The starting design is a 69-residue helical minibinder that rests its first and third helices against its target, a DUF4864 domain-containing protein.

Starting design: SDEIEEYVVRENEFSGEMLAALSDKSEEEVKEKKDEIKEKVRERLGDKVDPDHIFNPIYFMYKAMKAQQ

Target: MKPAALLVALLIAATPAMGWAEPSNADKDAFKALVQGQLQAFRQDDAMAAYGRAAPGIQRMFPSPDVFMNMVRQAYPPVYRSGSVAFGEVVEGPAGPMEKVYLTAADGSNWIALYSFEKQADGSWKISGCQLLKDTAPTI

In silico complex, binder last:
Amino acid sequence: MKPAALLVALLIAATPAMGWAEPSNADKDAFKALVQGQLQAFRQDDAMAAYGRAAPGIQRMFPSPDVFMNMVRQAYPPVYRSGSVAFGEVVEGPAGPMEKVYLTAADGSNWIALYSFEKQADGSWKISGCQLLKDTAPTI
Amino acid sequence: SDEIEEYVVRENEFSGEMLAALSDKSEEEVKEKKDEIKEKVRERLGDKVDPDHIFNPIYFMYKAMKAQQ
Repeated sequence: MKPAALLVALLIAATPAMGWAEPSNADKDAFKALVQGQLQAFRQDDAMAAYGRAAPGIQRMFPSPDVFMNMVRQAYPPVYRSGSVAFGEVVEGPAGPMEKVYLTAADGSNWIALYSFEKQADGSWKISGCQLLKDTAPTI
Repeated sequence: SDEIEEYVVRENEFSGEMLAALSDKSEEEVKEKKDEIKEKVRERLGDKVDPDHIFNPIYFMYKAMKAQQ
């Protein structure tokens, strides 16, 4: 005595393909706001506001707003005193999202600042790094 | 964008190698190595990158690491 096998038609609802995690429009807006806010803080010599936008790794390496500001002033002059600012594409970097930011320095020279971002435990974002390329060699 | 990502990887690797090589040096020794490091920038990262904008962040990271020892 064997039970008849019921053929159950498995209708698998179309599962969305697993996509890669592109930054949302809200994330991209947050990146721009972080960068704009930090550049403004540098122009105003507001060390607390500039430092507060830096991710924990930066804050551990440069353990006070004044130490951080001194480093930026000396090592990143185009960022410390930026003129015009234009936002480029957001790209996937080796440690997370990055944004290309086109700025002029005080001397009129053109730069690409490659900003990196780190998502915090509360879902907010911080600036985790910045790398400068002079905008005279677009393919390096 | 692939060119930018490749450059970021190369710069990160270069900076890490320099910081490791400088970790046992005094600040005076690091300053004496500035021209040598800038020449390595030209060799490893290309001649269209400004060597001062690579060396100066490395120097400040070195100083920060030493201050925490």

Binder helix 1 lies across the target's strands and the loop residue Pro94, meeting Met98, Leu114, Gln131 and Leu133. Binder helix 3 covers a mostly helical patch of the target that includes Met61, Phe62, Met71, Ala75 and Tyr76. All structures here are computed, and every verdict on binding is a prediction drawn from the modelled interface, not a measurement.

## Round 1: F60E

Q: Phe60, in binder helix 3, rests against target Met71 and Gln74. Is F60E predicted to be a help, a hindrance, or neither for binding?

A: A predicted help, and F60E enters the working design. Glu60 keeps both neighbours and, in this model, reaches target Ala75. The site may be partly exposed, suiting a side chain whose stem lies against the target while its charged tip stays in water.

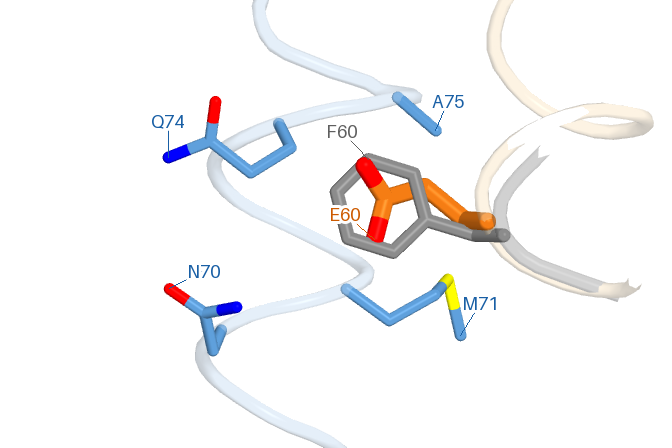
F60E beside target Asn70, Met71, Gln74 and Ala75, with the old side chain gray, the new one orange and the target's residues blue. Dashes in these pictures mark polar contacts in a single prediction; the text counts only contacts that most of the models share.

## Round 2: Y7L

Q: Tyr7, in binder helix 1, leans on target Leu133. After Y7L, is the binder expected to attach better than before?

A: No, it is expected to attach less well, so Tyr7 stays. Leu7 still meets Leu133, and the contacts alone do not explain the loss. The broad aromatic ring may cover this surface more fully.

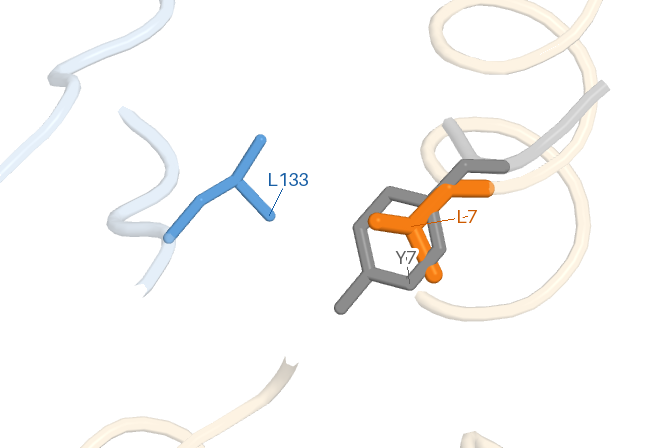
Y7L beside target Leu133.

## Round 3: E5R

Q: Glu5, in binder helix 1, only grazes target Glu92, Gly93 and Pro94. Does E5R give the target a stronger predicted partner than the working design?

A: Yes, a stronger predicted partner, and the edit is kept. Arg5 forms a salt bridge with Glu92 and lies against Pro94. The gain could come from the new attraction, or simply from removing a negative charge near another.

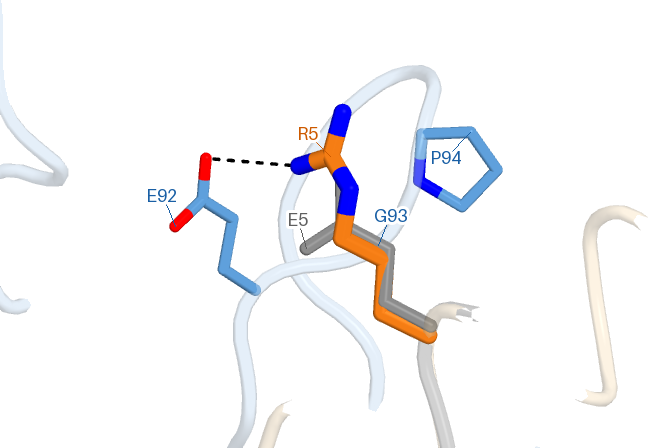
E5R with target Glu92, Gly93 and Pro94.

## Round 4: E11T and N12E

Q: Glu11 and Asn12, in binder helix 1, both hydrogen-bond to target Gln131. What is your verdict on E11T with N12E: a predicted help, a hindrance, or neither?

A: A predicted hindrance, and neither edit is kept. Both hydrogen bonds disappear. Thr11 still touches Gln131, Glu12 meets target Leu11 instead, and binder Val8 loses contact with Gln131. Loosening the hold on that glutamine is the likely cost, though this round cannot divide it between the edits.

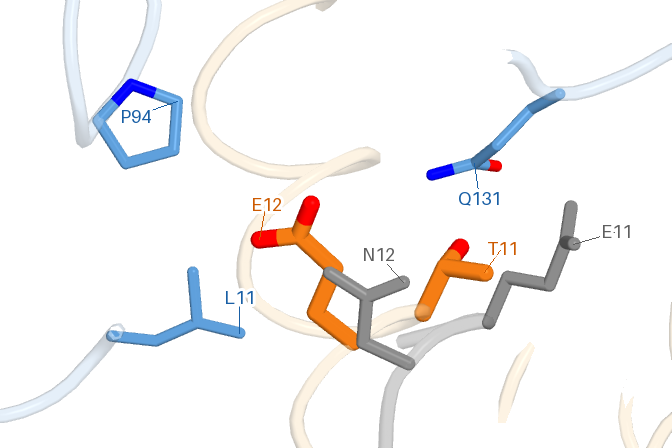
E11T and N12E with target Leu11, Pro94 and Gln131.

## Round 5: V8L

Q: Val8, in binder helix 1, nestles among target Pro94, Met98 and Gln131. Can you say whether the modelled binder attaches better after V8L?

A: No, it is predicted to attach far less well, and Val8 remains. Leu8 keeps Met98 and Gln131 but trades Pro94 for target Leu114, while binder Glu60 picks up target Ala75. The space probably fits compact valine closely, so a longer side chain may disturb how the helix sits.

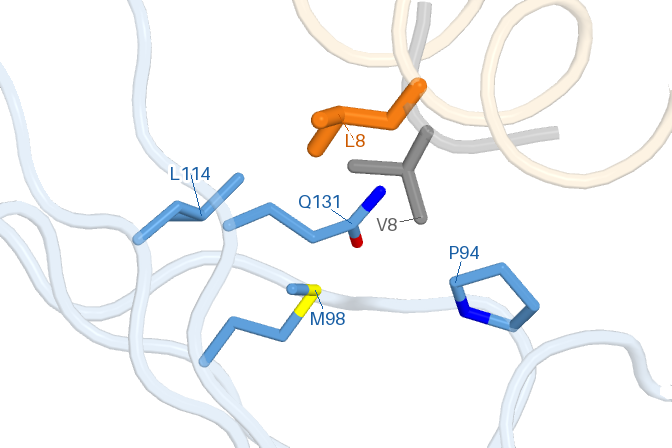
V8L among target Pro94, Met98, Leu114 and Gln131.

## Round 6: S1I

Q: Ser1, at the binder's N-terminus, brushes target Glu89 and Val91. Would you expect S1I to give the target a stronger partner?

A: No, a much weaker one by prediction, so Ser1 stays. Ile1 makes no lasting contact with the target. Losing such faint contacts hardly explains so large a drop. Serine often caps the start of a helix, a role isoleucine cannot fill, but that is conjecture here.

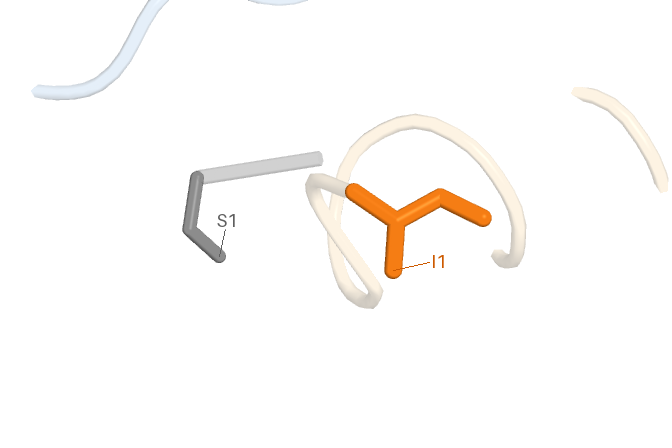
S1I, with the old binder laid onto the new pose and no target residue close enough to draw.

## Round 7: S1H and K48E

Q: Binder Ser1 lies near target Glu89 and Val91, and Lys48, in a binder loop, just reaches target Lys134. Are S1H and K48E together a predicted help, a hindrance, or neither?

A: A hindrance in the model, and both are dropped. Neither new residue settles against the target, so Glu48 forms no salt bridge with Lys134. Losing serine may again matter, but the two effects cannot be separated.

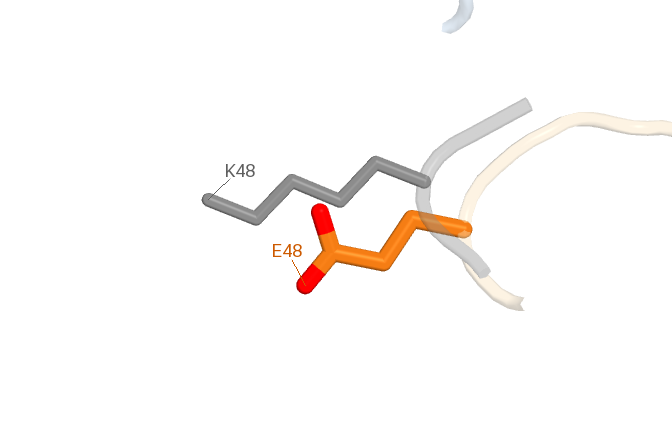
K48E, with no target residue near enough to draw.

## Round 8: E11H

Q: Binder Glu11 lies against target Gln131 and hydrogen-bonds to it. After E11H, is the binder predicted to attach better?

A: No, predicted attachment is about as before, and Glu11 stays. His11 preserves both the contact and the hydrogen bond. This suggests that a polar group able to reach Gln131 matters more than a negative charge.

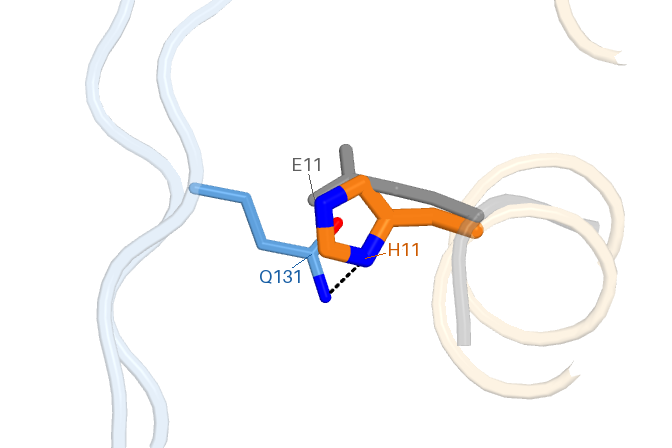
E11H beside target Gln131.

## Round 9: Y7V

Q: Binder Tyr7 sits against target Leu133, on a strand. Does Y7V make a stronger predicted partner than the working design?

A: No, a weaker predicted partner, and the edit is set aside. Val7 scarcely reaches Leu133. As with leucine, a smaller aliphatic side chain seems unable to replace the surface that tyrosine offers.

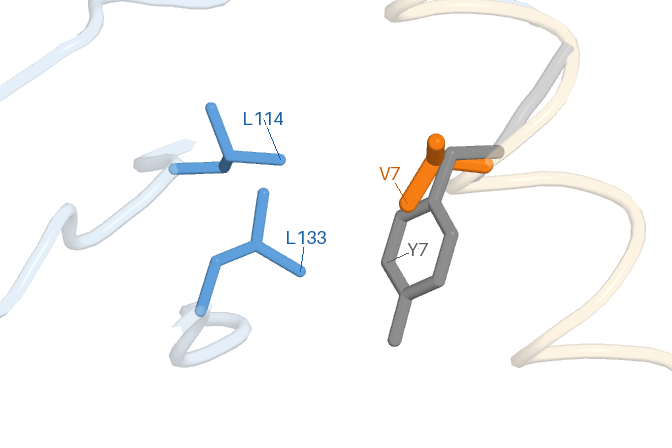
Y7V with target Leu114 and Leu133.

## Round 10: E11T

Q: Binder Glu11 reaches from helix 1 to hydrogen-bond with target Gln131. Taken alone, is E11T a help, a hindrance, or neither for predicted binding?

A: A predicted hindrance, so Glu11 is retained. Thr11 touches Gln131 without bonding to it. Binder Val8 also loses Gln131, although Tyr7 gains target Leu114. Threonine is polar but probably too short for the bond that glutamate and histidine both make.

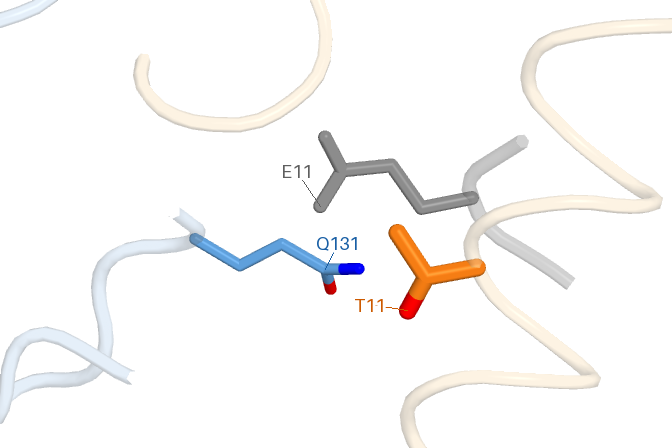
E11T beside target Gln131.

## Round 11: V9N

Q: Val9, in binder helix 1, touches target Pro94. Do you expect the binder to attach better after V9N?

A: No, it is computed to attach about as before, and Val9 stays. Asn9 also touches Pro94, and binder Tyr7 picks up target Ile140. Position 9 probably lies at the rim, where a small polar side chain serves as well as a nonpolar one.

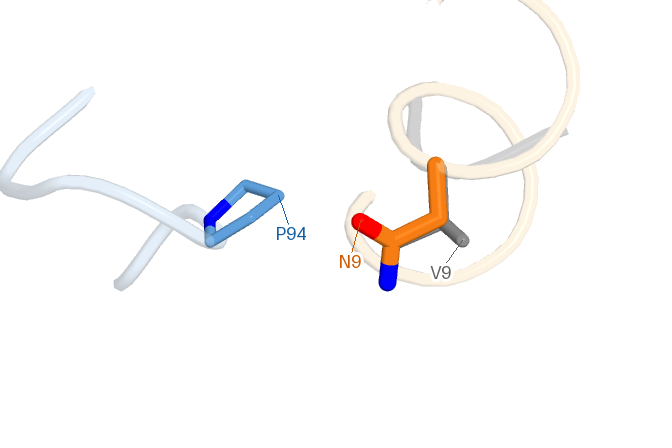
V9N beside target Pro94.

## Round 12: R5K

Q: Binder Arg5 pairs with target Glu92 and rests on Pro94. Does R5K offer the target a stronger partner in the model?

A: No, an equivalent one by prediction, so Arg5 remains. Lys5 keeps the salt bridge and contacts target Gly93 and Pro94, while binder Ser1 settles against target Val91. The two long, positive side chains appear interchangeable here.

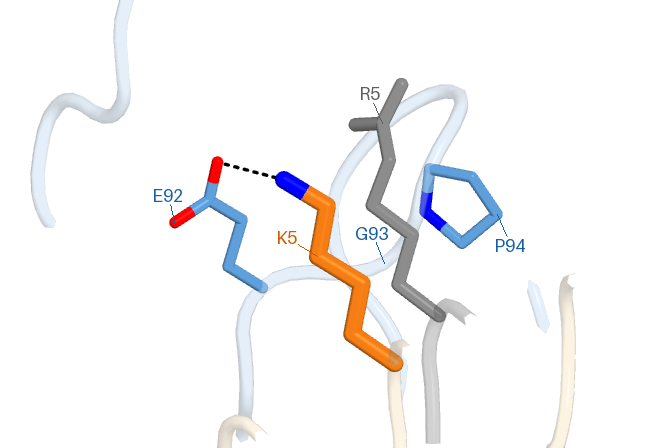
R5K with target Glu92, Gly93 and Pro94.

## Round 13: N12E

Q: Binder Asn12 hydrogen-bonds to target Gln131. What is your verdict on N12E alone: a predicted help, a hindrance, or neither?

A: A predicted hindrance, and Asn12 is kept. Glu12 only skims target Pro94 and Gln131. Binder Glu11 loses its close packing with Gln131, and Arg5 loses Pro94 and its salt bridge, though it still touches target Glu92. The short, neutral amide likely fits where a longer, charged side chain unsettles its neighbours.

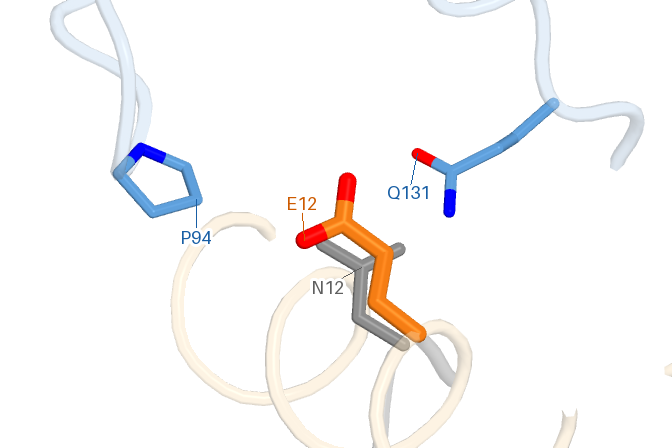
N12E with target Pro94 and Gln131.

## Round 14: H53Q and P57V

Q: In binder helix 3, His53 contacts target Pro78 and Trp111, and Pro57 contacts target Ala75 and Tyr76. After H53Q and P57V, is the binder predicted to attach better?

A: Yes, it is predicted to attach better, and both edits join the working design. Gln53 hydrogen-bonds to the backbone of Ala75 and touches target Leu132, while Val57 lies against Tyr76. Binder Tyr7 gains target Leu114, and binder Lys48 forms a backbone-to-backbone hydrogen bond with target Lys134. The new bonds may help, as may relieving the helix of a proline, but neither edit can be credited alone.

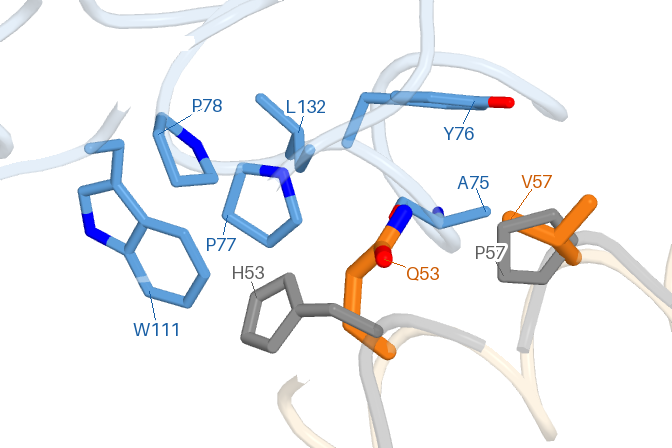
H53Q and P57V with target Ala75, Tyr76, Pro77, Pro78, Trp111 and Leu132.

## Round 15: R5V

Q: Binder Arg5 now hydrogen-bonds to the backbone of target Gly93 and rests on Pro94. Does R5V give the target a stronger predicted partner?

A: No, an equivalent one in the model, and Arg5 stays. Val5 makes only glancing contact with target Glu92, Gly93 and Pro94. Since valine and lysine each match arginine, the gain in round 3 probably owes more to removing glutamate than to making a salt bridge.

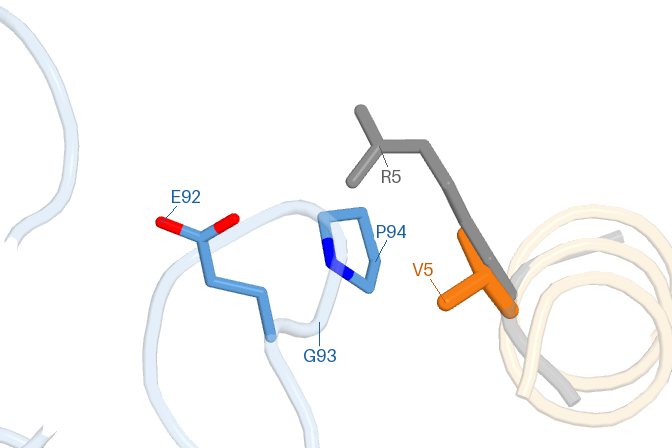
R5V with target Glu92, Gly93 and Pro94.

## Round 16: S23A and M65L

Q: Binder Ser23, in helix 1, and Met65, in helix 3, have no consistent contact with the target. Are S23A and M65L a predicted help, a hindrance, or neither?

A: Neither, really, by prediction, and they are not carried forward. Both new residues graze target Ala4, and Leu65 also brushes target Met61. These contacts are probably too slight to matter.

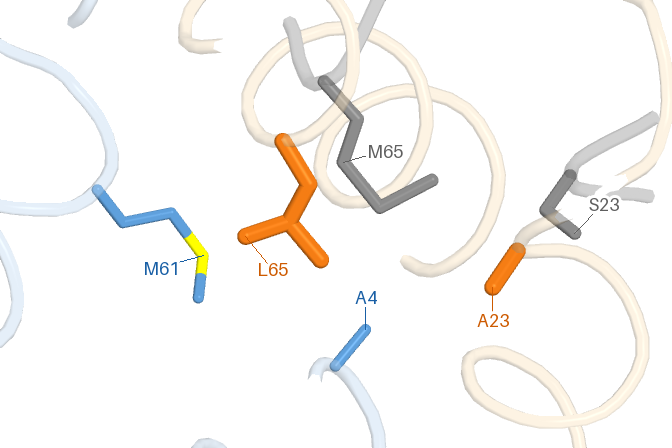
S23A and M65L with target Ala4 and Met61.

## Round 17: K48I

Q: The backbone of binder Lys48 hydrogen-bonds to that of target Lys134. After K48I, does the modelled binder attach better?

A: No, it is expected to attach about as before, so Lys48 remains. Ile48 keeps the bond and adds contact with target Leu133, while binder Ile4 reaches target Lys100. A backbone bond needs no particular side chain, which may explain the tolerance.

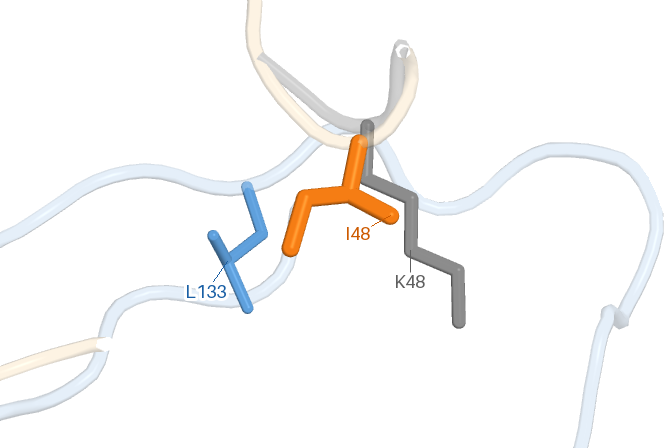
K48I beside target Leu133.

## Round 18: Y7E and M61Y

Q: Binder Tyr7 covers target Leu114 and Leu133, while the binder's own Met61, in helix 3, lightly touches target Met61 and Phe62. Do Y7E and M61Y make a stronger predicted partner?

A: No, an equivalent predicted partner, and neither edit is adopted. Glu7 only grazes target Gln131 and Leu133, and binder Glu11 loses its hydrogen bond to Gln131. Meanwhile Tyr61 settles against target Met61 and Phe62, and binder Met65 gains target Met61. A gain on helix 3 may offset a loss on helix 1, but neither edit is tested alone.

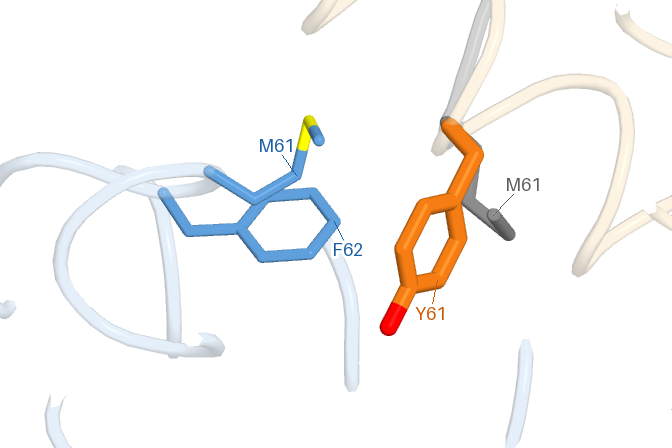
Binder edit M61Y beside target Met61 and Phe62.

## The resulting design

The best design overall is the working design from round 14, carrying E5R, H53Q, P57V and F60E. It is predicted to bind far better than the starting design, and its interface is modelled with confidence.

Final design: SDEIREYVVRENEFSGEMLAALSDKSEEEVKEKKDEIKEKVRERLGDKVDPDQIFNVIYEMYKAMKAQQ

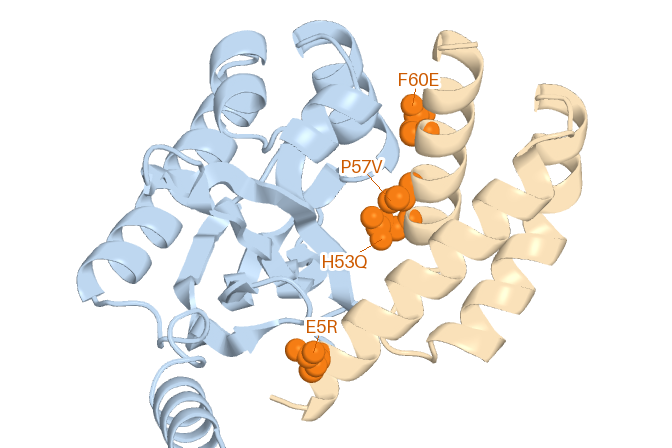
The whole final complex, with the target pale blue, the binder pale orange and the side chains that differ from the start as orange spheres.

## What this target wants

On binder helix 1, the predictions favor a close fit around target Gln131: compact valine at position 8, a hydrogen-bonding side chain with enough reach at 11 (glutamate or histidine), and asparagine at 12. They also favor tyrosine at 7, over target Leu114 and Leu133, and serine at the N-terminus. Position 5 accepts arginine, lysine or valine, and position 9 accepts valine or asparagine.

On binder helix 3, they favor glutamate over phenylalanine at 60, and glutamine at 53 together with valine at 57, beside target Ala75 and Tyr76. Loop position 48 bonds through its backbone and takes lysine or isoleucine. Binder Ile4, Asp50, Asn56, Ala64 and Gln68 also line the interface, but their preferences are untested.

The predictions argue against leucine at 8 and isoleucine at 1 most of all, and also against leucine or valine at 7, threonine at 11, and glutamate at 5 or 12.